Substitutions in a minibinder against Vibrio serine O-acetyltransferase

The target is serine O-acetyltransferase from Vibrio, possibly a single domain of it.

Target sequence: MKSILQIIRLSLSMLFTGDPSKLLEKRIILMRLYRSINLDWFARKVQRQIYRKHHCDISRKAQIGHGFSVGHAVSIVIGGEAVIGDNVIIFQNVTLGGPHKDRTGMPTIGNNVIIYSGAVAVGDITIGDNVMIGANAVVTKDVPADTVVVGHNRFVQKSSMR

Starting binder sequence: MNLSKEEEKKALKFQKRVLINFLEEQGVSEKEIEEFFKNNSYKEPFKDGDKFDKKLEEFAKKFGGSEKVKDAVMLIAIIKMGEEILNS

Folding the sequences together gives this model.
């Protein structure tokens, strides 16, 4: 019953929500609430709404903690085996997924993580608490807590070649 | 264990009133909502959600095809199911 009341309150607030990022965040919470009480058809309907209305592919099977927020609500992909902790912020064009070869091995992300636009985290990796992942970084290995993952440019001279 | 059954019943009743008022602002009368549920069980989404969604789409077309009208009527179905659970 408590989850049903939460579903109703959240859904009511969505009727009066205009901001796309806040609306996506609420849809993600709603999807999780439906899953938590075994209402898969309803969760699947919300997942389709997220795809059609926000152009984001966020699996209802992903585990996403409290305080999840989105910096720009477009082009986000979160796979069904991804695990995301509390107070995670992600921006547009972020992908959290697997290589799709074995349907396992998606990222586990800790608490208080910020993932900047265009970053990709793939595979059975652990990203620790308090991590910042820089824009367009490609993360394929574990990241220790309290670190910054940077995407450094590599400069190659355009010297005369042969 | 935060709310008694009586408090939960009051919360559902209040939320249903808010939804009915919202629907009236969209041009859907309370009698039209009652008629919809006379012809389409509020339990149907929990049995055959696709069938219910099709009927809901047809209903909403009478009022401009608003997604918000569809969402509000679906929420009333969920509230009705919650009320049944509390009264069982």
């Amino acid at each position: 019953m408590k989850s049903i009341l939460q579903i109703i309150r959240l859904s009511l607030s969505m009727l009066f929500t205009g901001d796309p990022s806040k609306l996506l965040e609420k849809r993600i919470i709603l999807m999780r609430l439906y899953r938590s009480i075994n209402l898969d058809w309803f969760a699947r309907k919300v997942q389709r709404q997220i795809y059609r209305k926000h152009h984001c592919d966020i699996s209802r099977k992903a585990q996403i903690g409290h305080g999840f927020s989105v910096g720009h609500a477009v082009s986000i992909v979160i796979g069904g085996e991804a695990v995301i902790g509390d107070n995670v912020i992600i921006f547009q064009n972020v992908t959290l997924g697997g290589p799709h070869k074995d349907r396992t091995g998606m990222p586990t992300i800790g608490n208080n993580v910020i993932i900047y636009s265009g970053a990709v985290a793939v595979g059975d990796i652990t990203i620790g608490d308090n991590v910042m992942i820089g824009a367009n970084a490609v993360v394929t290995k574990d990241v220790p807590a309290d670190t910054v993952v940077v995407g450094h440019n590599r400069f190659v001279q355009k010297s005369s070649m042969r | 264990m935060n709310l008694s059954k009586e408090e939960e019943k009051k919360a559902l009743k209040f939320q249903k009133r808010v939804l009915i008022n919202f629907l009236e602002e969209q041009g859907v009368s309370e009698k039209e909502i009652e008629e919809f549920f006379k012809n389409n069980s509020y339990k149907e989404p929990f049995k055959d959600g696709d069938k219910f969604d099709k009927k809901l789409e047809e209903f909403a077309k009478k009022f401009g095809g608003s997604e918000k009208v569809k969402d509000a009527v679906m929420l009333i179905a969920i509230i009705k199911m919650g009320e049944e659970i509390l009264n069982s």

All structures and binding effects described here are computed, and none has been measured.

Mutant 1. The starting binder is the initial template, the best design so far, on which each mutant is built and against which it is judged. The substitution p.Glu67Arg replaces a helix 4 glutamate that grazes target Gln49 and Lys53. The mutant is predicted to bind more weakly, and it cannot be placed reliably on the target. With target Lys53 and Arg52 nearby, the reversed charge probably meets repulsion.

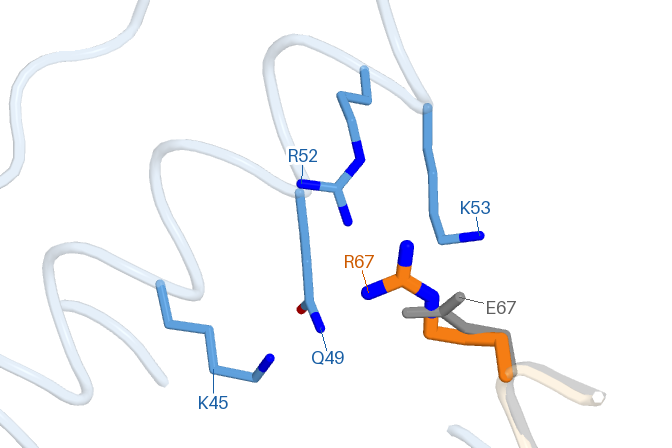
The p.Glu67Arg site with target Lys45, Gln49, Arg52 and Lys53, showing the old side chain in gray, the new one in orange and target residues in blue. Dashes in these pictures mark polar contacts in a single prediction; the text follows the consensus of the predictions, so the two can differ.

Mutant 2. Binder Gly49, in helix 3, has only slight contact with target Trp41, and p.Gly49Arg gives it a long, charged side chain. The predicted effect is negative. No dependable model of the complex emerges, but a plausible reading is that this site beside the indole ring suits glycine and tolerates added atoms poorly.

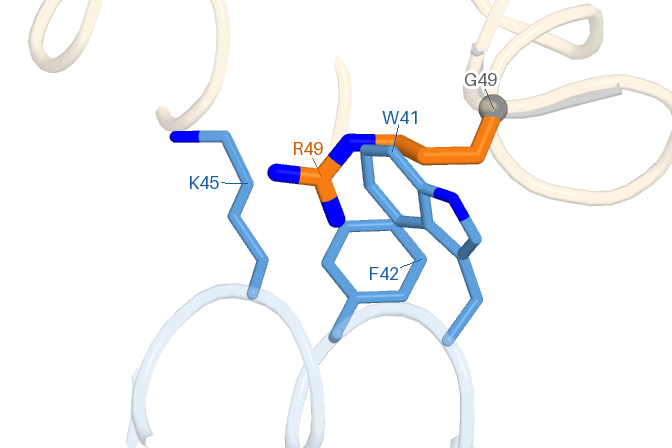
The p.Gly49Arg mutant overlaid on the template's pose, with target Trp41, Phe42 and Lys45.

Mutant 3. At the same glycine, p.Gly49Phe offers target Trp41 an aromatic neighbor. This mutant is a poorer predicted binder than the template, and its position on the target is uncertain. Since a charged and a nonpolar side chain both fare worse, crowding or the loss of glycine's backbone freedom is a likelier cause than polarity.

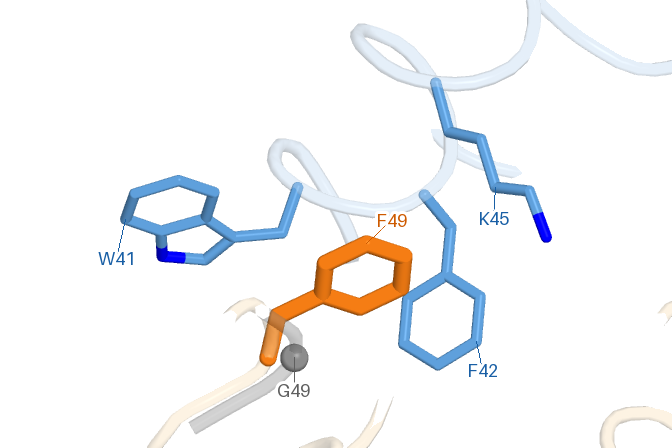
The p.Gly49Phe site with target Trp41, Phe42 and Lys45.

Mutant 4. The substitution p.Ala72Trp enlarges a helix 4 residue that has no consistent contact with the target. Predicted affinity falls. The model settles on no clear arrangement, so no new contacts can be assigned. The indole may be too large to fit beside the binder residues that meet target Leu15.

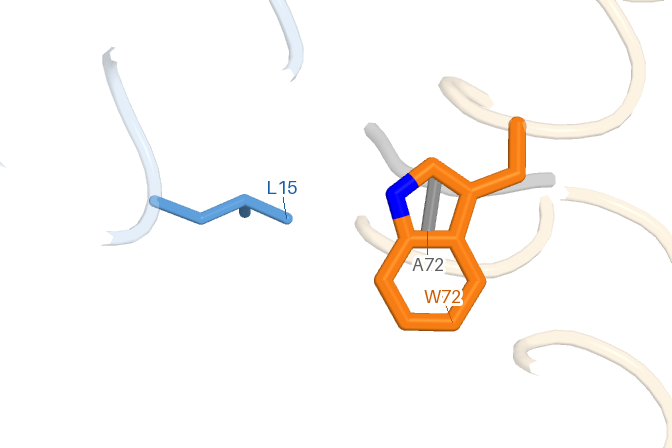
The p.Ala72Trp site with target Leu15.

Mutant 5. This mutant combines p.Gln15Ile and p.Phe22Met in helix 1 with p.Ile78Leu in helix 4. In the template, Gln15 rests against target Ile8 and Leu12, Phe22 against Leu15 and Phe16, and Ile78 against Ile8, Tyr34 and Phe42. Together the substitutions are expected to hurt, and they leave the binding mode unresolved. All three new residues are hydrophobic, which suggests that shape matters on this surface as well, although none can be blamed individually.

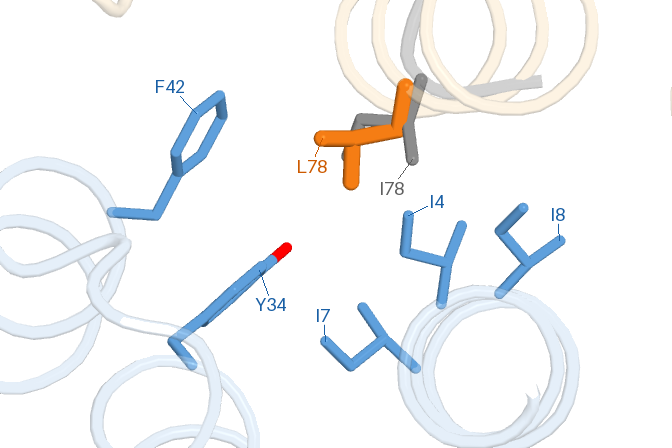
The p.Ile78Leu site with target Ile4, Ile7, Ile8, Tyr34 and Phe42.

Mutant 6. Here p.Glu8Gln neutralizes a helix 1 residue lying against target Met1 and Leu5, while p.Phe46Trp enlarges a loop residue that contacts target Leu39 and Phe42. Weaker binding is predicted, with no trustworthy placement of the binder. The larger ring may fit its hydrophobic site badly, or the lost charge may matter; this pair cannot distinguish the two.

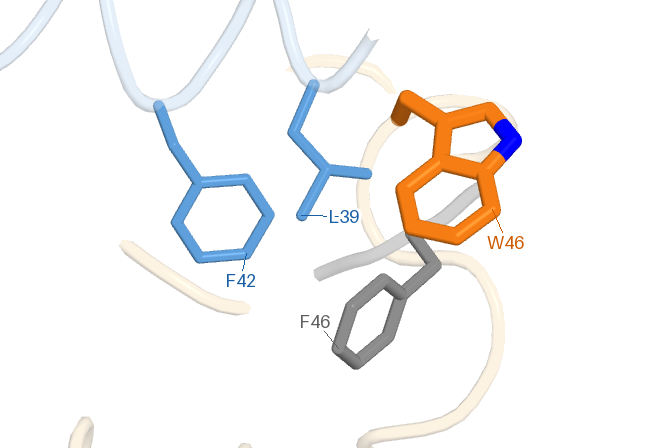
The p.Phe46Trp site, with the mutant overlaid on the template's pose, beside target Leu39 and Phe42.

Mutant 7. The substitutions are p.Leu12Ala, p.Leu75Phe and p.Ile78Leu. Binder Leu12 touches target Leu5, Leu75 touches target Ser11, and Ile78 sits among target Ile8, Tyr34 and Phe42. The predicted effect is negative, and the geometry of the complex is left in doubt. Shortening one side chain, enlarging another and moving the branch of a third may spoil the fit against the target's first helix, but their separate effects are unknown.

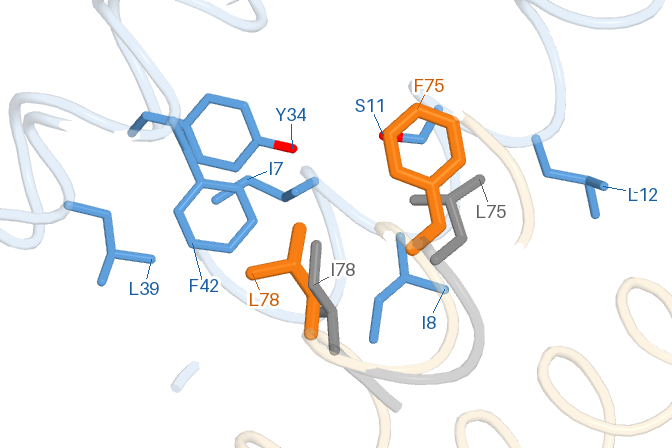
The p.Ile78Leu and p.Leu75Phe sites with target Ile7, Ile8, Ser11, Leu12, Tyr34, Leu39 and Phe42.

Mutant 8. In helix 1, p.Gln15Lys replaces the glutamine that meets target Ile8 and Leu12. Near the end of helix 4, p.Leu86Val shortens a residue touching target Met1. The mutant is predicted to bind more tightly and becomes the template. Lys15 lies against Ile8, presumably through its hydrocarbon stem, and Val86 still reaches Met1. No target partner is added, so the contacts do not explain the gain, and neither substitution can claim it alone.

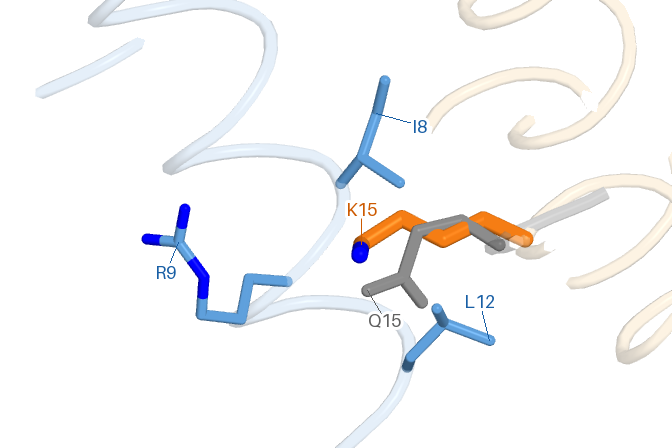
The p.Gln15Lys site with target Ile8, Arg9 and Leu12.

Mutant 9. The substitution p.Ile85Lys puts a charged residue in place of a helix 4 isoleucine that leans on target Met1. Predicted affinity rises, and Lys85 is carried forward. The lysine keeps the Met1 contact. At this edge of the interface, its methylene groups can probably supply the packing while its amino group stays in water.

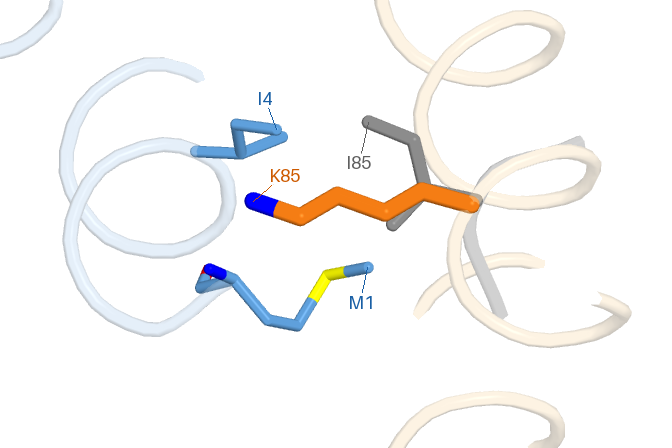
The p.Ile85Lys site with target Met1 and Ile4.

Mutant 10. This mutant pairs p.Phe46Trp, at the loop contact with target Leu39 and Phe42, with p.Ile79Arg, at a helix 4 contact with target Ile8. It is a much poorer predicted binder, and no credible docked arrangement is found. Arginine may bring a charge into a nonpolar contact that cannot solvate it. Trp46 is also suspect, having appeared in mutant 6, but neither substitution is isolated.

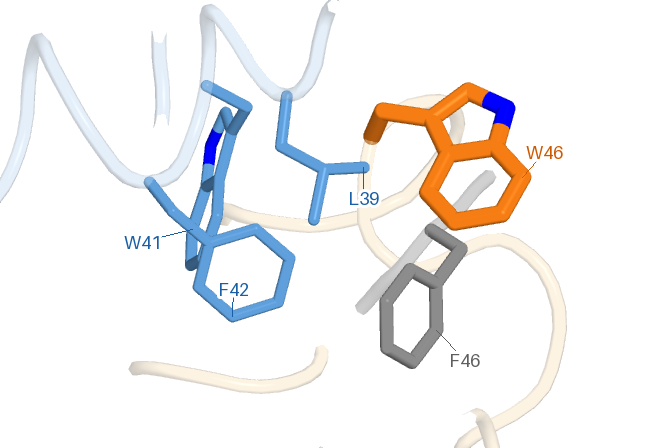
The p.Phe46Trp site with target Leu39, Trp41 and Phe42.

Mutant 11. The substitutions p.Lys15Gln and p.Val86Leu restore two starting residues while keeping Lys85. In the current template, Lys15 contacts target Ile8 and Leu12, and Val86 contacts target Met1. Predicted affinity falls sharply. Gln15 and Leu86 touch those same partners, so the contacts again offer no explanation. The result agrees with mutant 8 in favoring Lys15 and Val86 as a pair.

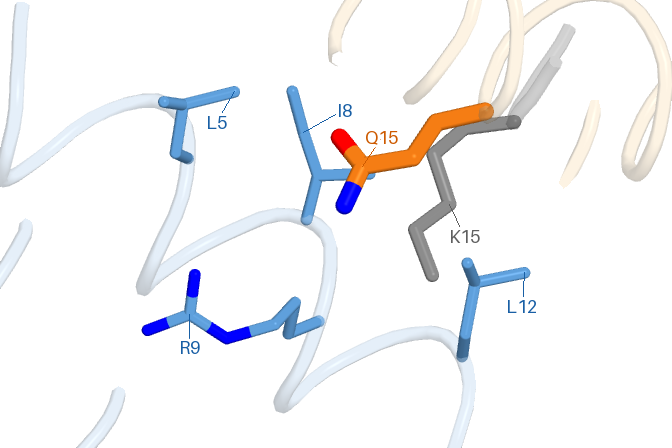
The p.Lys15Gln site with target Leu5, Ile8, Arg9 and Leu12.

Mutant 12. In helix 4, p.Leu75Ile exchanges the leucine against target Ser11 for its isomer. The substitution is expected to help, and the mutant becomes the template. Ile75 keeps Ser11 and also reaches target Leu15. Elsewhere, binder Lys68 loses its packing against Leu15, and binder Lys15 comes near the like charge of target Arg9. Branching closer to the backbone seems to fit this site well enough to outweigh both changes.

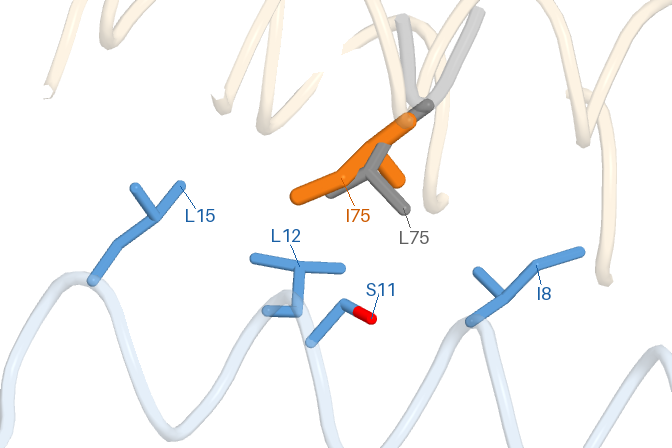
The p.Leu75Ile site with target Ile8, Ser11, Leu12 and Leu15.

Mutant 13. Binder Asp53, in helix 3, lies against target Trp41 and forms a salt bridge with target Lys45. With p.Asp53Tyr in its place, the design is predicted to bind far more weakly. Tyr53 touches both target residues, and binder Glu8 gains contact with target Met1, but the salt bridge is gone. Aromatic packing appears to be a poor replacement for the charge pair.

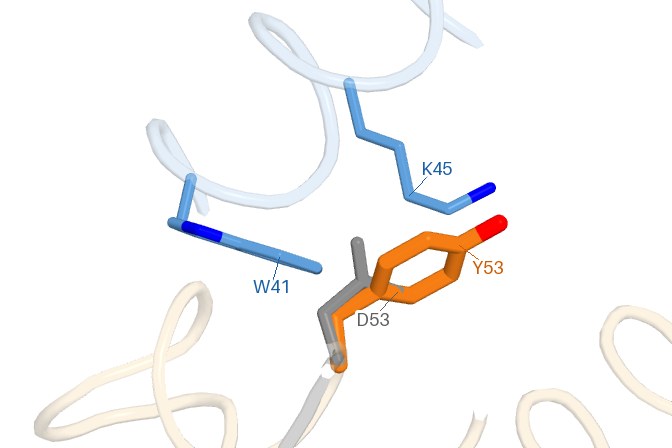
The p.Asp53Tyr site with target Trp41 and Lys45.

Mutant 14. The substitution p.Gly49Pro introduces a rigid ring at the glycine that skims target Trp41. The predicted effect is negative. Pro49 does settle against Trp41, but binder Met74 loses that residue, Ile78 loses target Phe42, and binder Lys70 approaches the like charge of target Lys45. One local contact seems to be gained by displacing helix 4, which fits the poor tolerance of arginine and phenylalanine here.

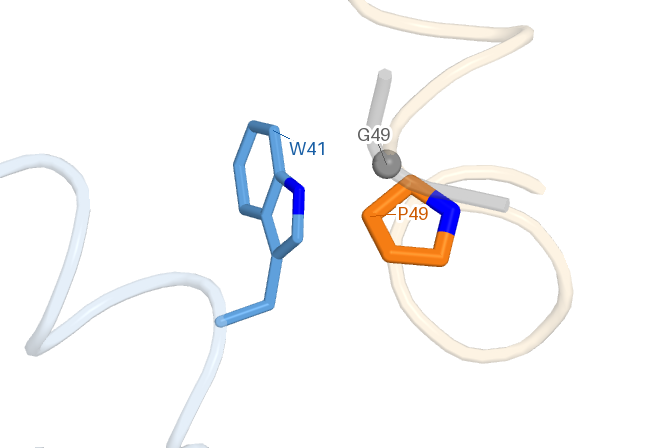
The p.Gly49Pro site with target Trp41.

Mutant 15. This mutant carries p.Phe22Met, p.Glu67Tyr and p.Ala72Trp. In the template, Phe22 covers target Leu15 and Phe16, Glu67 lightly brushes target Arg52 and Lys53, and Ala72 just reaches target Leu15. Predicted affinity drops steeply, and the binder has no well-defined position. Trp72 was unfavorable alone in mutant 4. Losing an aromatic contact and an acid near basic residues may add to the cost.

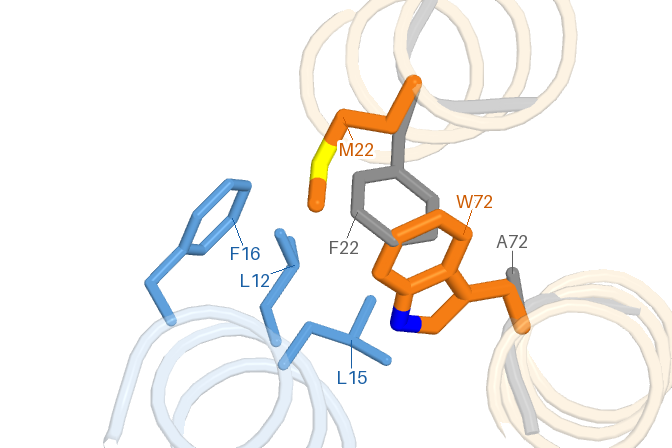
The p.Phe22Met and p.Ala72Trp sites, with the mutant overlaid on the template's pose, beside target Leu12, Leu15 and Phe16.

Mutant 16. Helix 1 receives p.Ala11Leu, p.Val18Glu and p.Leu19Ala. Ala11 has no lasting target contact, whereas Val18 and Leu19 both rest on target Leu12. The mutant is a better predicted binder, and all three substitutions enter the template. Leu11 reaches target Leu5, Glu18 keeps the Leu12 contact, and Ala19 nearly relinquishes it. Binder Ile75 now meets Leu12, Glu8 meets target Met1, and Lys15 is no longer close to target Arg9. Redistributed packing and reduced repulsion may both contribute, but the credit belongs to the set.

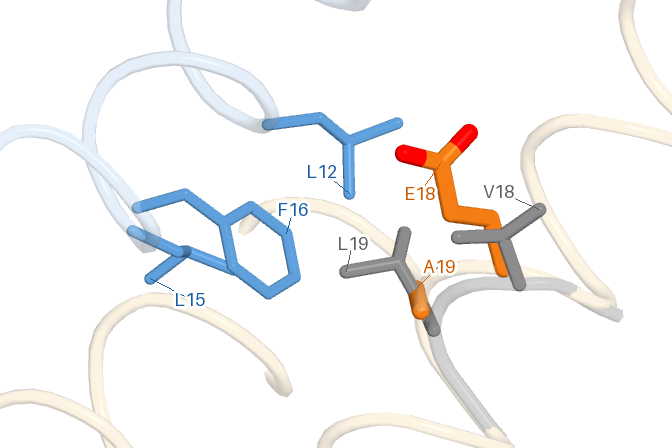
The p.Val18Glu and p.Leu19Ala sites with target Leu12, Leu15 and Phe16.

Mutant 17. The substitutions are p.Glu8Asp, p.Glu67Lys and p.Met74Asp. Binder Glu8 lies along target Met1 and Leu5, Glu67 forms a salt bridge with target Arg52 and touches Lys53, and Met74 contacts target Trp41 and Phe42. Much weaker binding is predicted. Asp8 retains only Met1. Lys67 still touches Lys53, but loses the bridge and sits near the like charge of target Arg27. Asp74 gives up both aromatic contacts for a salt bridge with target Lys45. That new bridge apparently cannot offset the combined losses.

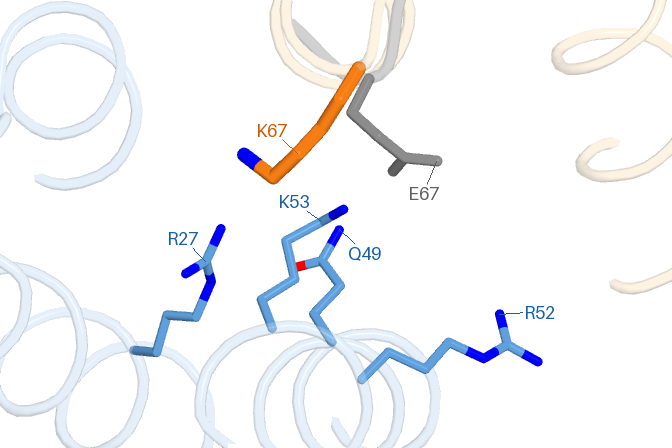
The p.Glu67Lys site with target Arg27, Gln49, Arg52 and Lys53.

The best design overall is mutant 16, which carries p.Ala11Leu, p.Gln15Lys, p.Val18Glu, p.Leu19Ala, p.Leu75Ile, p.Ile85Lys and p.Leu86Val. It is predicted to bind far more tightly than the starting binder, and its interface is modelled with confidence.

Final binder sequence: MNLSKEEEKKLLKFKKREAINFLEEQGVSEKEIEEFFKNNSYKEPFKDGDKFDKKLEEFAKKFGGSEKVKDAVMIIAIIKMGEEKVNS

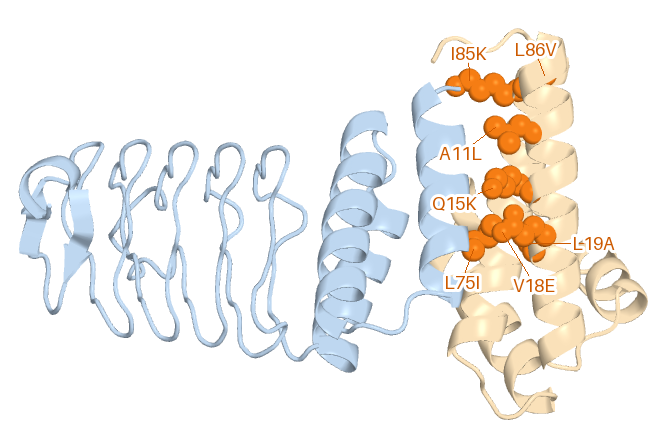
The whole final complex, with the target in pale blue, the binder in pale orange and the side chains that differ from the start as orange spheres.

The predictions favor a binder that covers two hydrophobic patches with closely fitted side chains. Along the target's first helix, binder Leu11 and Leu12 meet Leu5, Phe22 meets Leu15 and Phe16, Ile75 spans Ser11, Leu12 and Leu15, and Ile79 meets Ile8. The second patch, around target Leu39, Trp41 and Phe42, takes binder Pro45, Phe46 and Met74. Binder Ile78 links the two by touching target Ile7, Ile8, Tyr34 and Phe42. At the margins, the models favor long charged residues that can pack through their stems: Glu8, Lys15, Glu18 and Lys85, with the smaller Val86 alongside.

Near the target's basic residues, the predictions favor acids, with binder Asp53 paired to Lys45 and Glu67 to Arg52. Hydrogen bonds join binder Asp50 to target Trp41, Asp71 to target Gln49, and Lys68 to the backbone of target Leu15.

On the evidence of single substitutions, the predictions argue against replacing binder Gly49, placing tryptophan at 72, reversing the charge at 67 or trading Asp53 for an aromatic ring. With less certainty, because these changes occur only in combinations, they also disfavor tryptophan at 46, methionine at 22, leucine at 78, phenylalanine at 75 and charged residues at 74 or 79.